A binder for this redoxin domain-containing protein from Pseudomonadota has to cover a chemically mixed surface, much of it made of loops. Aromatic and aliphatic side chains lie among charged ones and exposed backbone, so nonpolar surface must be buried without leaving polar groups short of partners. Every statement about binding here is drawn from predicted structures, with nothing measured by experiment.

Target sequence: MKRPVHELGIVGQLAPAWSAQRWVDAQGRPRAPLTLSNLSGRWKILFCFQSWCPGCHSHGAPTMRALVQGLAGQDSVALLAVQTVFEGFEVNTYDAMLGFQAEQRLSIPFAHDPGDAATGLRSDILMRYRTGGTPWFIVIDPQDRVVFNDFHVDADGLVRQVAPGVDSASGEEPLA

Starting binder: MRKYEEMMRYKRERLEEYFRKVGLDVSEYPEELVEEVVEEFAERAAVLIYLETLEEIREHLLEIVERARERLRRR

This is the structural model for those sequences.
């Protein structure tokens, strides 16, 4: 008996907890893990990547930079990156993640979600959120419900959705 | 850019492994098509993680081939 087991994402479901133990702050310094409960009441935007993934460098990171810029100062939104390792385990390492953060100039917290090459386990976030690979974007609303997941996200549209008091087009036009 | 070529070579090797596993043979396809199949596979390889049977894997791989054929025709 077959289900559409290859359907991606979990839109409409409560967000699964994050198990990643190795986190760094916006400057690449080790920090305590972030959790859904730490971020309760906020929007959570996750960028899932792997350091070797060219689309993560050329498309995913620029999309996240646009979100960081558009949501600057919005304490109601947490922007996070997670290295969701599902292959290339010897290349997509914790240190490679630190390199990616610095190279892409993404001053947001990063988590390493490594799986385990020895047992064949993959990233917990990849498996629980049924991500399609990398780059992948997940949006979790203030009530911890997954409301978006896809390879691509419209950064301007997302800014307007999660920060409706900020008019990014109008707010950037100088009047003086 | 060099990482892209290294990653794509890895993805081609993975594709070939999956083809053999389900009884498909990459050499039966034109090279231009294989190159497009590898690109389509690279975007969708994580889907294979969720599939439980060889028949599901085979069906997914054949869908990838068909998507690659369609992309080639539009070029």
């Amino acid at each position: 008996m077959k289900r559409p087991v290859h359907e991606l994402g979990i839109v409409g479901q409560l967000a699964p907890a994050w198990s990643a133990q190795r986190w760094v702050d916006a400057q690449g310094r080790p920090r305590a893990p972030l959790t859904l409960s730490n971020l309760s009441g906020r929007w959570k935007i996750l960028f899932c990547f792997q350091s070797w993934c060219p689309g993560c460098h050329s498309h995913g990171a620029p999309t996240m930079r646009a979100l960081v810029q558009g949501l600057a100062g919005q304490d109601s939104v947490a922007l996070l990156a997670v290295q969701t390792v599902f292959e290339g385990f010897e290349v997509n390492t914790y240190d490679a993640m630190l390199g990616f953060q610095a190279e892409q100039r993404l001053s947001i917290p990063f988590a390493h979600d490594p799986g385990d090459a020895a047992t064949g386990l993959r990233s917990d976030i990849l498996m629980r959120y049924r991500t399609g690979g990398t780059p992948w974007f997940i949006v979790i609303d203030p009530q911890d419900r997954v409301v978006f997941n896809d390879f691509h996200v419209d950064a301007d549209g997302l800014v307007r959705q999660v920060a409706p008091g900020v008019d990014s087009a109008s707010g950037e036009e100088p009047l003086a | 850019m060099r990482k892209y070529e290294e990653m794509m070579r890895y993805k081609r090797e993975r594709l070939e492994e999956y083809f053999r596993k389900v009884g498909l043979d990459v050499s039966e396809y034109p090279e231009e098509l294989v190159e497009e199949v590898v690109e389509e596979f690279a975007e969708r390889a994580a889907v294979l993680i969720y599939l439980e049977t060889l028949e599901e894997i085979r069906e997914h791989l054949l869908e990838i081939v068909e998507r690659a054929r369609e992309r080639l025709r539009r070029r």

At the start, the binder's first helix lays Tyr4, Met7, Tyr10 and Lys11 across the target's Trp52, Pro54 and Glu87. Its second helix brings Ala46, Val47, Ile49 and Tyr50 against a patch that includes the target's Leu8, Phe86 and the stretch from Arg122 to Gly132.

The first step swaps tyrosine 4 to lysine, in the first helix, and is predicted to be neutral. Lysine rests on the target's Pro54 as the ring did, and the binder's Lys3 picks up a contact with the target's Val91. The hydrocarbon part of lysine may be enough to cover the proline. Tyr4 stays.

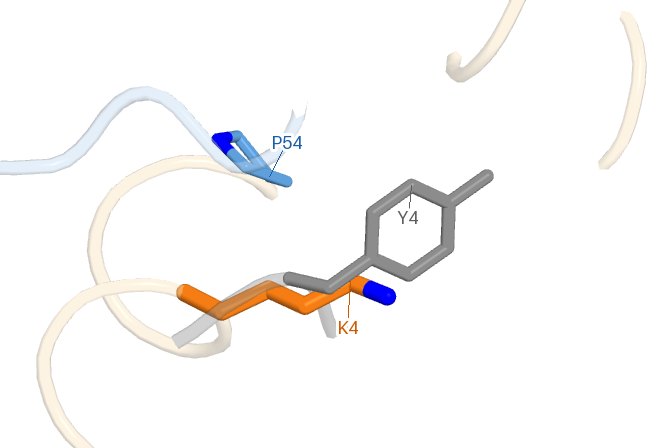
Tyrosine 4 to lysine beside the target's Pro54, with the old side chain in gray, the new one in orange and target residues in blue. The close-ups each come from a single predicted structure, whose polar contacts are dashed; a bond that most other predictions lack is treated as absent in the text.

Further along that helix, lysine 11 to tryptophan brings a large predicted gain. Lysine formed a salt bridge with the target's Glu87. Tryptophan gives that up but still lies against Glu87, and also reaches the target's Trp52 and Phe86, whose rings plausibly suit a broad indole better than a thin, charged chain. The pose shifts too: the binder's Tyr10 now hydrogen-bonds to Glu87 and its Glu43 to the backbone of the target's Gly55, while Ile49 leaves Phe86 and Tyr50 leaves the target's Met127. Some of the benefit may come from this reseating. The Trp11 variant becomes the best design so far.

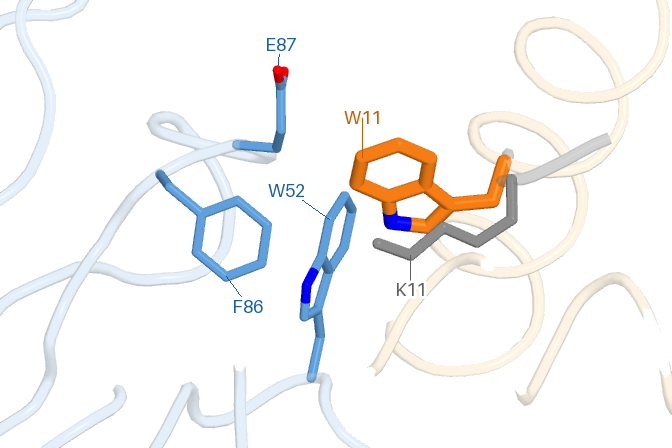
Lysine 11 to tryptophan, with the target's Trp52, Phe86 and Glu87.

With methionine 7 to arginine, one turn back, predicted affinity falls sharply. Arginine keeps methionine's contacts with the target's Trp52 and Pro54 and adds a salt bridge to Glu87. Around it, however, the binder's Tyr10 loses hold of Glu87, and Trp11 hydrogen-bonds to that glutamate while parting from Trp52. The new charge pair seems not to repay the disturbance of its aromatic neighbors, and Met7 is retained.

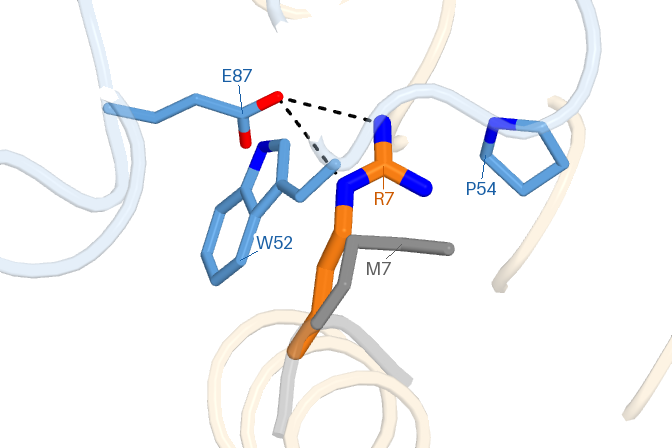
Methionine 7 to arginine, with the target's Trp52, Pro54 and Glu87.

In the second helix, arginine 44 to leucine is predicted to be strongly deleterious. Either side chain lies against the target's Phe151, but with leucine the neighboring Glu43 loses its hydrogen bond to the target's Gly55 backbone. A salt bridge appearing between the binder's Arg14 and the target's Glu87 does not compensate. Arginine's reach or charge may help position this helix, and it remains.

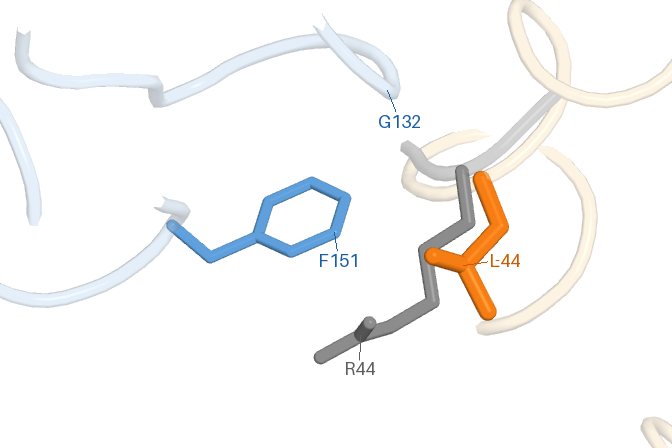
Arginine 44 to leucine, near the target's Gly132 and Phe151.

The next step, glutamate 56 to tyrosine in the third helix, gives a large predicted loss. Glutamate touched the target's Val5 at the edge of the interface. The variant cannot be placed on the target with confidence, so there are no reliable new contacts to explain the result. The swap is dropped.

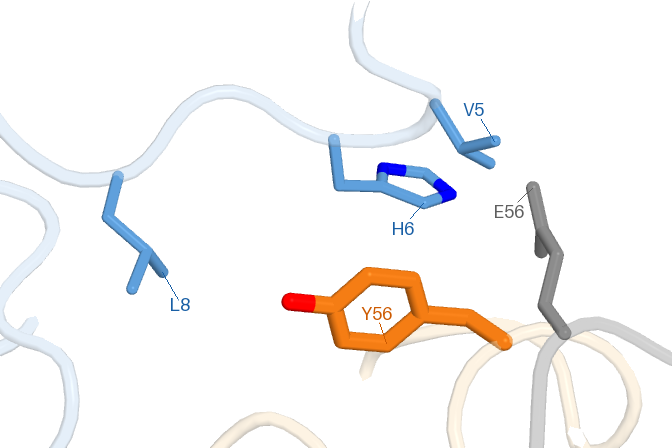
Glutamate 56 to tyrosine, with the variant laid onto the earlier design's pose near the target's Val5, His6 and Leu8.

Near the start of the first helix, lysine 3 to tyrosine is predicted to be helpful. Lysine touched only the target's Val91, whereas tyrosine also covers Ser51, Trp52 and Ala96. The ring probably fills this mostly nonpolar spot more fully, and it adds to the binder side chains gathered around Trp52. The best design so far now carries Tyr3 and Trp11.

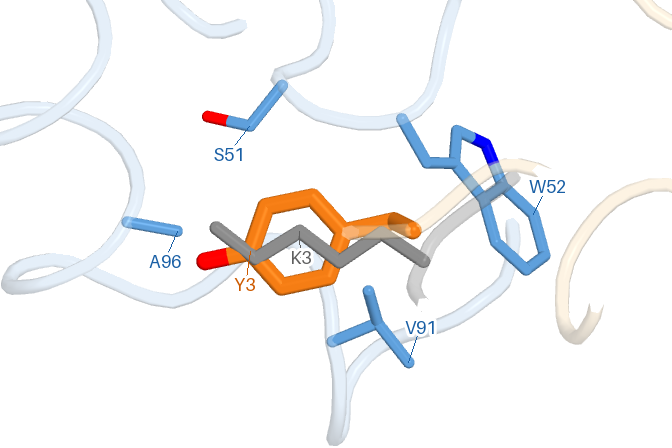
Lysine 3 to tyrosine, with the target's Ser51, Trp52, Val91 and Ala96.

On this new background, glutamate 56 to tyrosine makes predicted affinity fall steeply. Here the glutamate has no lasting contact with the target, while tyrosine lies on the target's Lys2 and Pro4. Although the binder's Tyr50 regains Met127, its Glu43 loses the bond to Gly55, and Val47 loses a backbone hydrogen bond with the target's Gly132. A new contact at the rim thus comes with losses at the center, and Glu56 is kept.

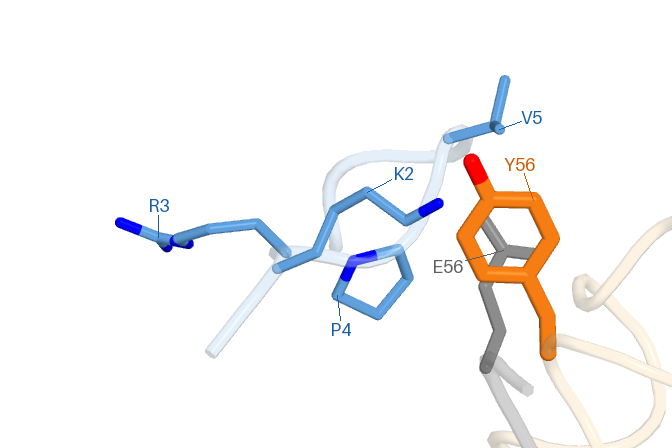
Glutamate 56 to tyrosine, beside the target's Lys2, Arg3, Pro4 and Val5.

Swapping tyrosine 50 to glutamate, at the end of the second helix, is predicted to be very harmful. Tyrosine sits against the target's Leu8, Arg130 and Thr131 and hydrogen-bonds to the backbone of Leu126 and Thr131. Glutamate keeps Leu8 and forms a salt bridge with Arg130, but those backbone bonds disappear. An exposed charge pair is probably a poor substitute for a ring that both buries surface and satisfies the target's backbone. Tyr50 stays.

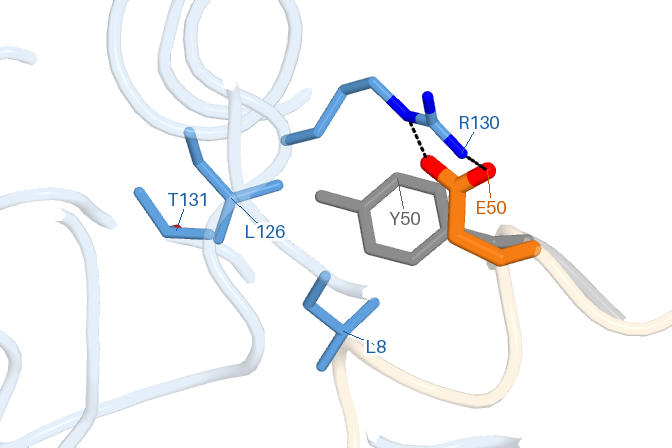
Tyrosine 50 to glutamate, with the target's Leu8, Leu126, Arg130 and Thr131.

Next door, isoleucine 49 to leucine leaves predicted affinity essentially unchanged. Isoleucine touches the target's Arg122 and Met127, and leucine only Arg122. The Met127 contact appears dispensable when a nonpolar side chain of the same size fills the position. The design keeps Ile49.

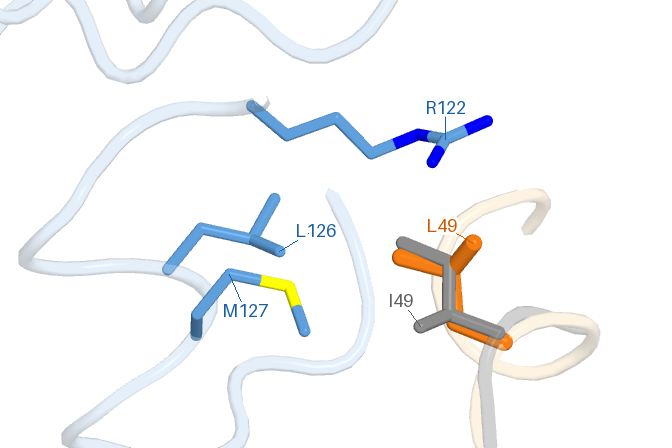
Isoleucine 49 to leucine, near the target's Arg122, Leu126 and Met127.

Valine 47 to alanine, in the same helix, is predicted to be harmless. The smaller residue no longer presses against the target's Gly132, but it still touches Leu8 and keeps the backbone hydrogen bond with Gly132. That bond needs no particular side chain, which may be why the trimming is tolerated. With nothing gained, Val47 remains.

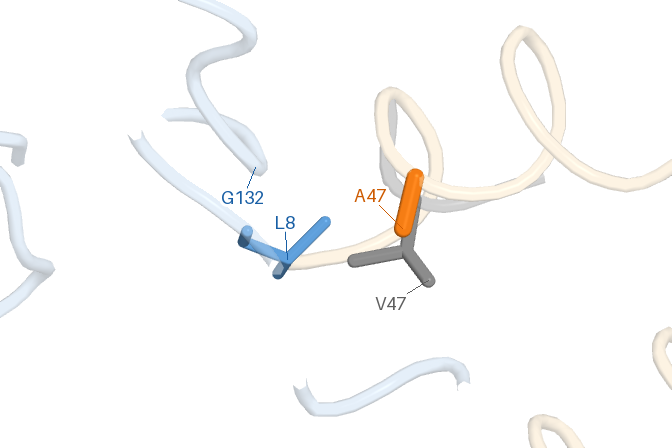
Valine 47 to alanine, with the target's Leu8 and Gly132.

A predicted loss follows from glutamate 56 to asparagine. Glutamate has no consistent partner on the target, and asparagine merely grazes Val5, so direct contacts explain little. Like tyrosine, asparagine removes a negative charge near the target's Lys2 and Arg3, which could weaken a longer-range attraction. The swap is not adopted.

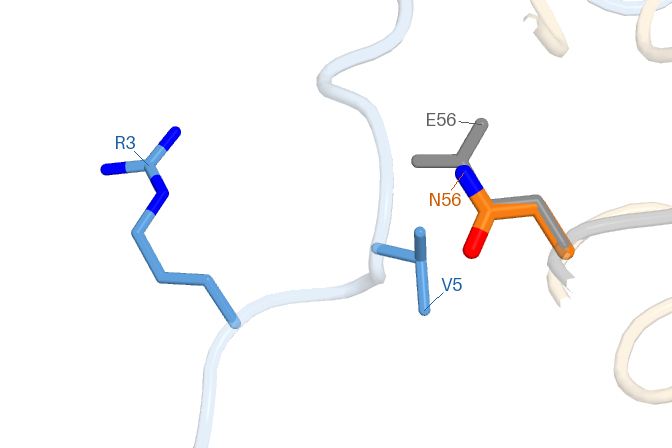
Glutamate 56 to asparagine, near the target's Arg3 and Val5.

Back in the first helix, methionine 7 to leucine is predicted to be deleterious. Leucine meets the target's Trp52 and Pro54 just as methionine does. Elsewhere the binder's Trp11 loses Phe86, and Glu43 exchanges its Gly55 hydrogen bond for contact with the target's Pro135, while Arg14 pairs with Glu87. Nonpolar character alone seems insufficient, and methionine's slim, flexible chain may let its neighbors settle better than branched leucine does. Met7 is kept.

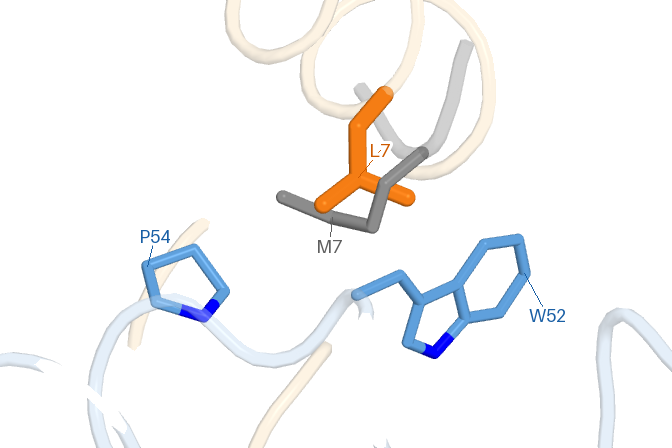
Methionine 7 to leucine, with the target's Trp52 and Pro54.

For glutamate 56 to aspartate, the predicted effect is neutral. Neither acid makes a lasting contact with the target. Aspartate is about the size of asparagine but keeps the charge, so the comparison suggests that charge counts for more than length here, whether through attraction to the target or an effect within the binder. Glu56 stays.

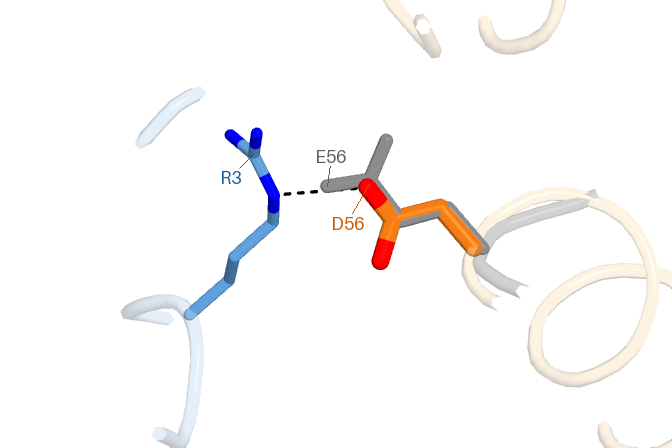
Glutamate 56 to aspartate, near the target's Arg3.

Arginine 44 to phenylalanine produces a large predicted loss. The new ring touches the target's Phe151, as arginine did, but the second helix loses hydrogen bonds on either side: from Glu43 to the backbone of the target's Gly55 and Thr134, and from Val47 to Gly132. As with leucine, a nonpolar replacement preserves the local contact yet appears to unseat the helix. Arg44 is retained.

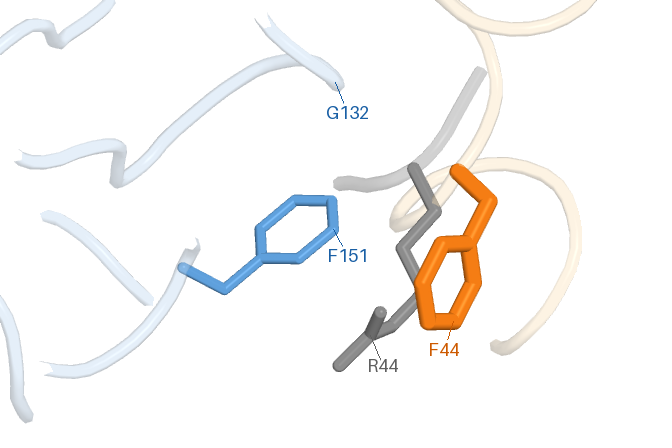
Arginine 44 to phenylalanine, near the target's Gly132 and Phe151.

When methionine 7 to arginine is tried with Tyr3 in place, predicted affinity drops sharply. Arginine again keeps the target's Trp52 and Pro54 and pairs with Glu87. The binder's Tyr10 loses its hydrogen bond to Glu87, and Trp11 gains one while leaving both Trp52 and Phe86. As with the other swaps at this position, Trp11 loses aromatic contact, a likely source of the cost. The swap is rejected.

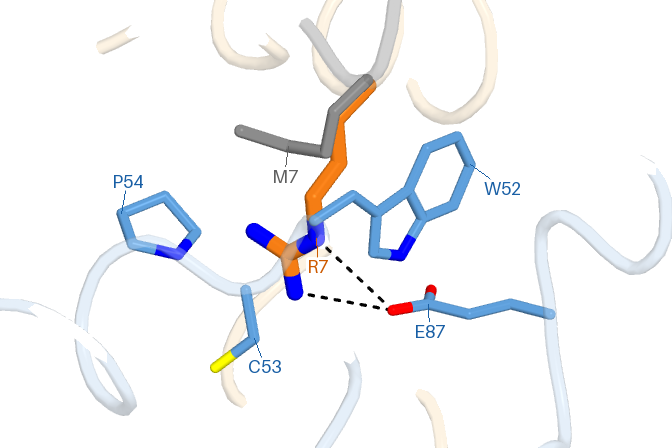
Methionine 7 to arginine, with the target's Trp52, Cys53, Pro54 and Glu87.

The best design overall combines lysine 11 to tryptophan with lysine 3 to tyrosine. Its interface is modelled with confidence, and it represents a large predicted gain over the start.

Final binder: MRYYEEMMRYWRERLEEYFRKVGLDVSEYPEELVEEVVEEFAERAAVLIYLETLEEIREHLLEIVERARERLRRR

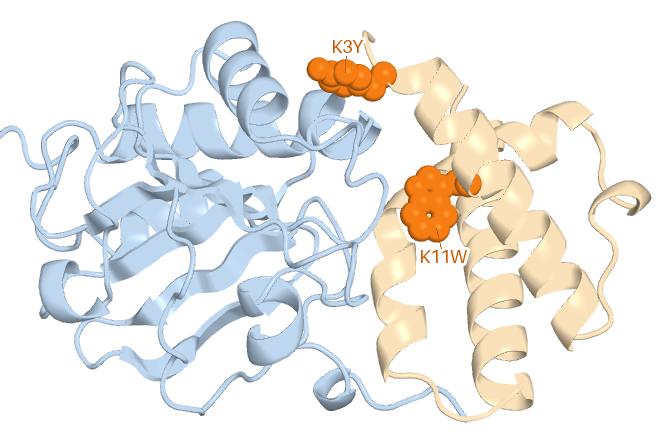
The whole final complex, with the target in pale blue, the binder in pale orange and the side chains that differ from the start as orange spheres.

The predictions favor a binder that surrounds the target's Trp52 with aromatic and flexible nonpolar side chains. That means tryptophan at binder position 11, reaching Phe86, tyrosine at 3, reaching Val91 and Ala96, and methionine at 7 against Pro54, with Tyr10 left free to hydrogen-bond to Glu87. On the second helix they favor tyrosine at 50, bonded to the backbone of the target's Leu126 and Thr131, and arginine at 44 beside Phe151, with Glu43 and Val47 keeping their hydrogen bonds to the target's backbone. Position 56 is best kept acidic, even without a steady contact. There is more latitude at positions 4, 47 and 49, which accept lysine, alanine and leucine respectively. The predictions weigh against arginine or leucine at 7, nonpolar replacements at 44, uncharged residues at 56, and any salt bridge bought at the expense of aromatic packing or backbone hydrogen bonds.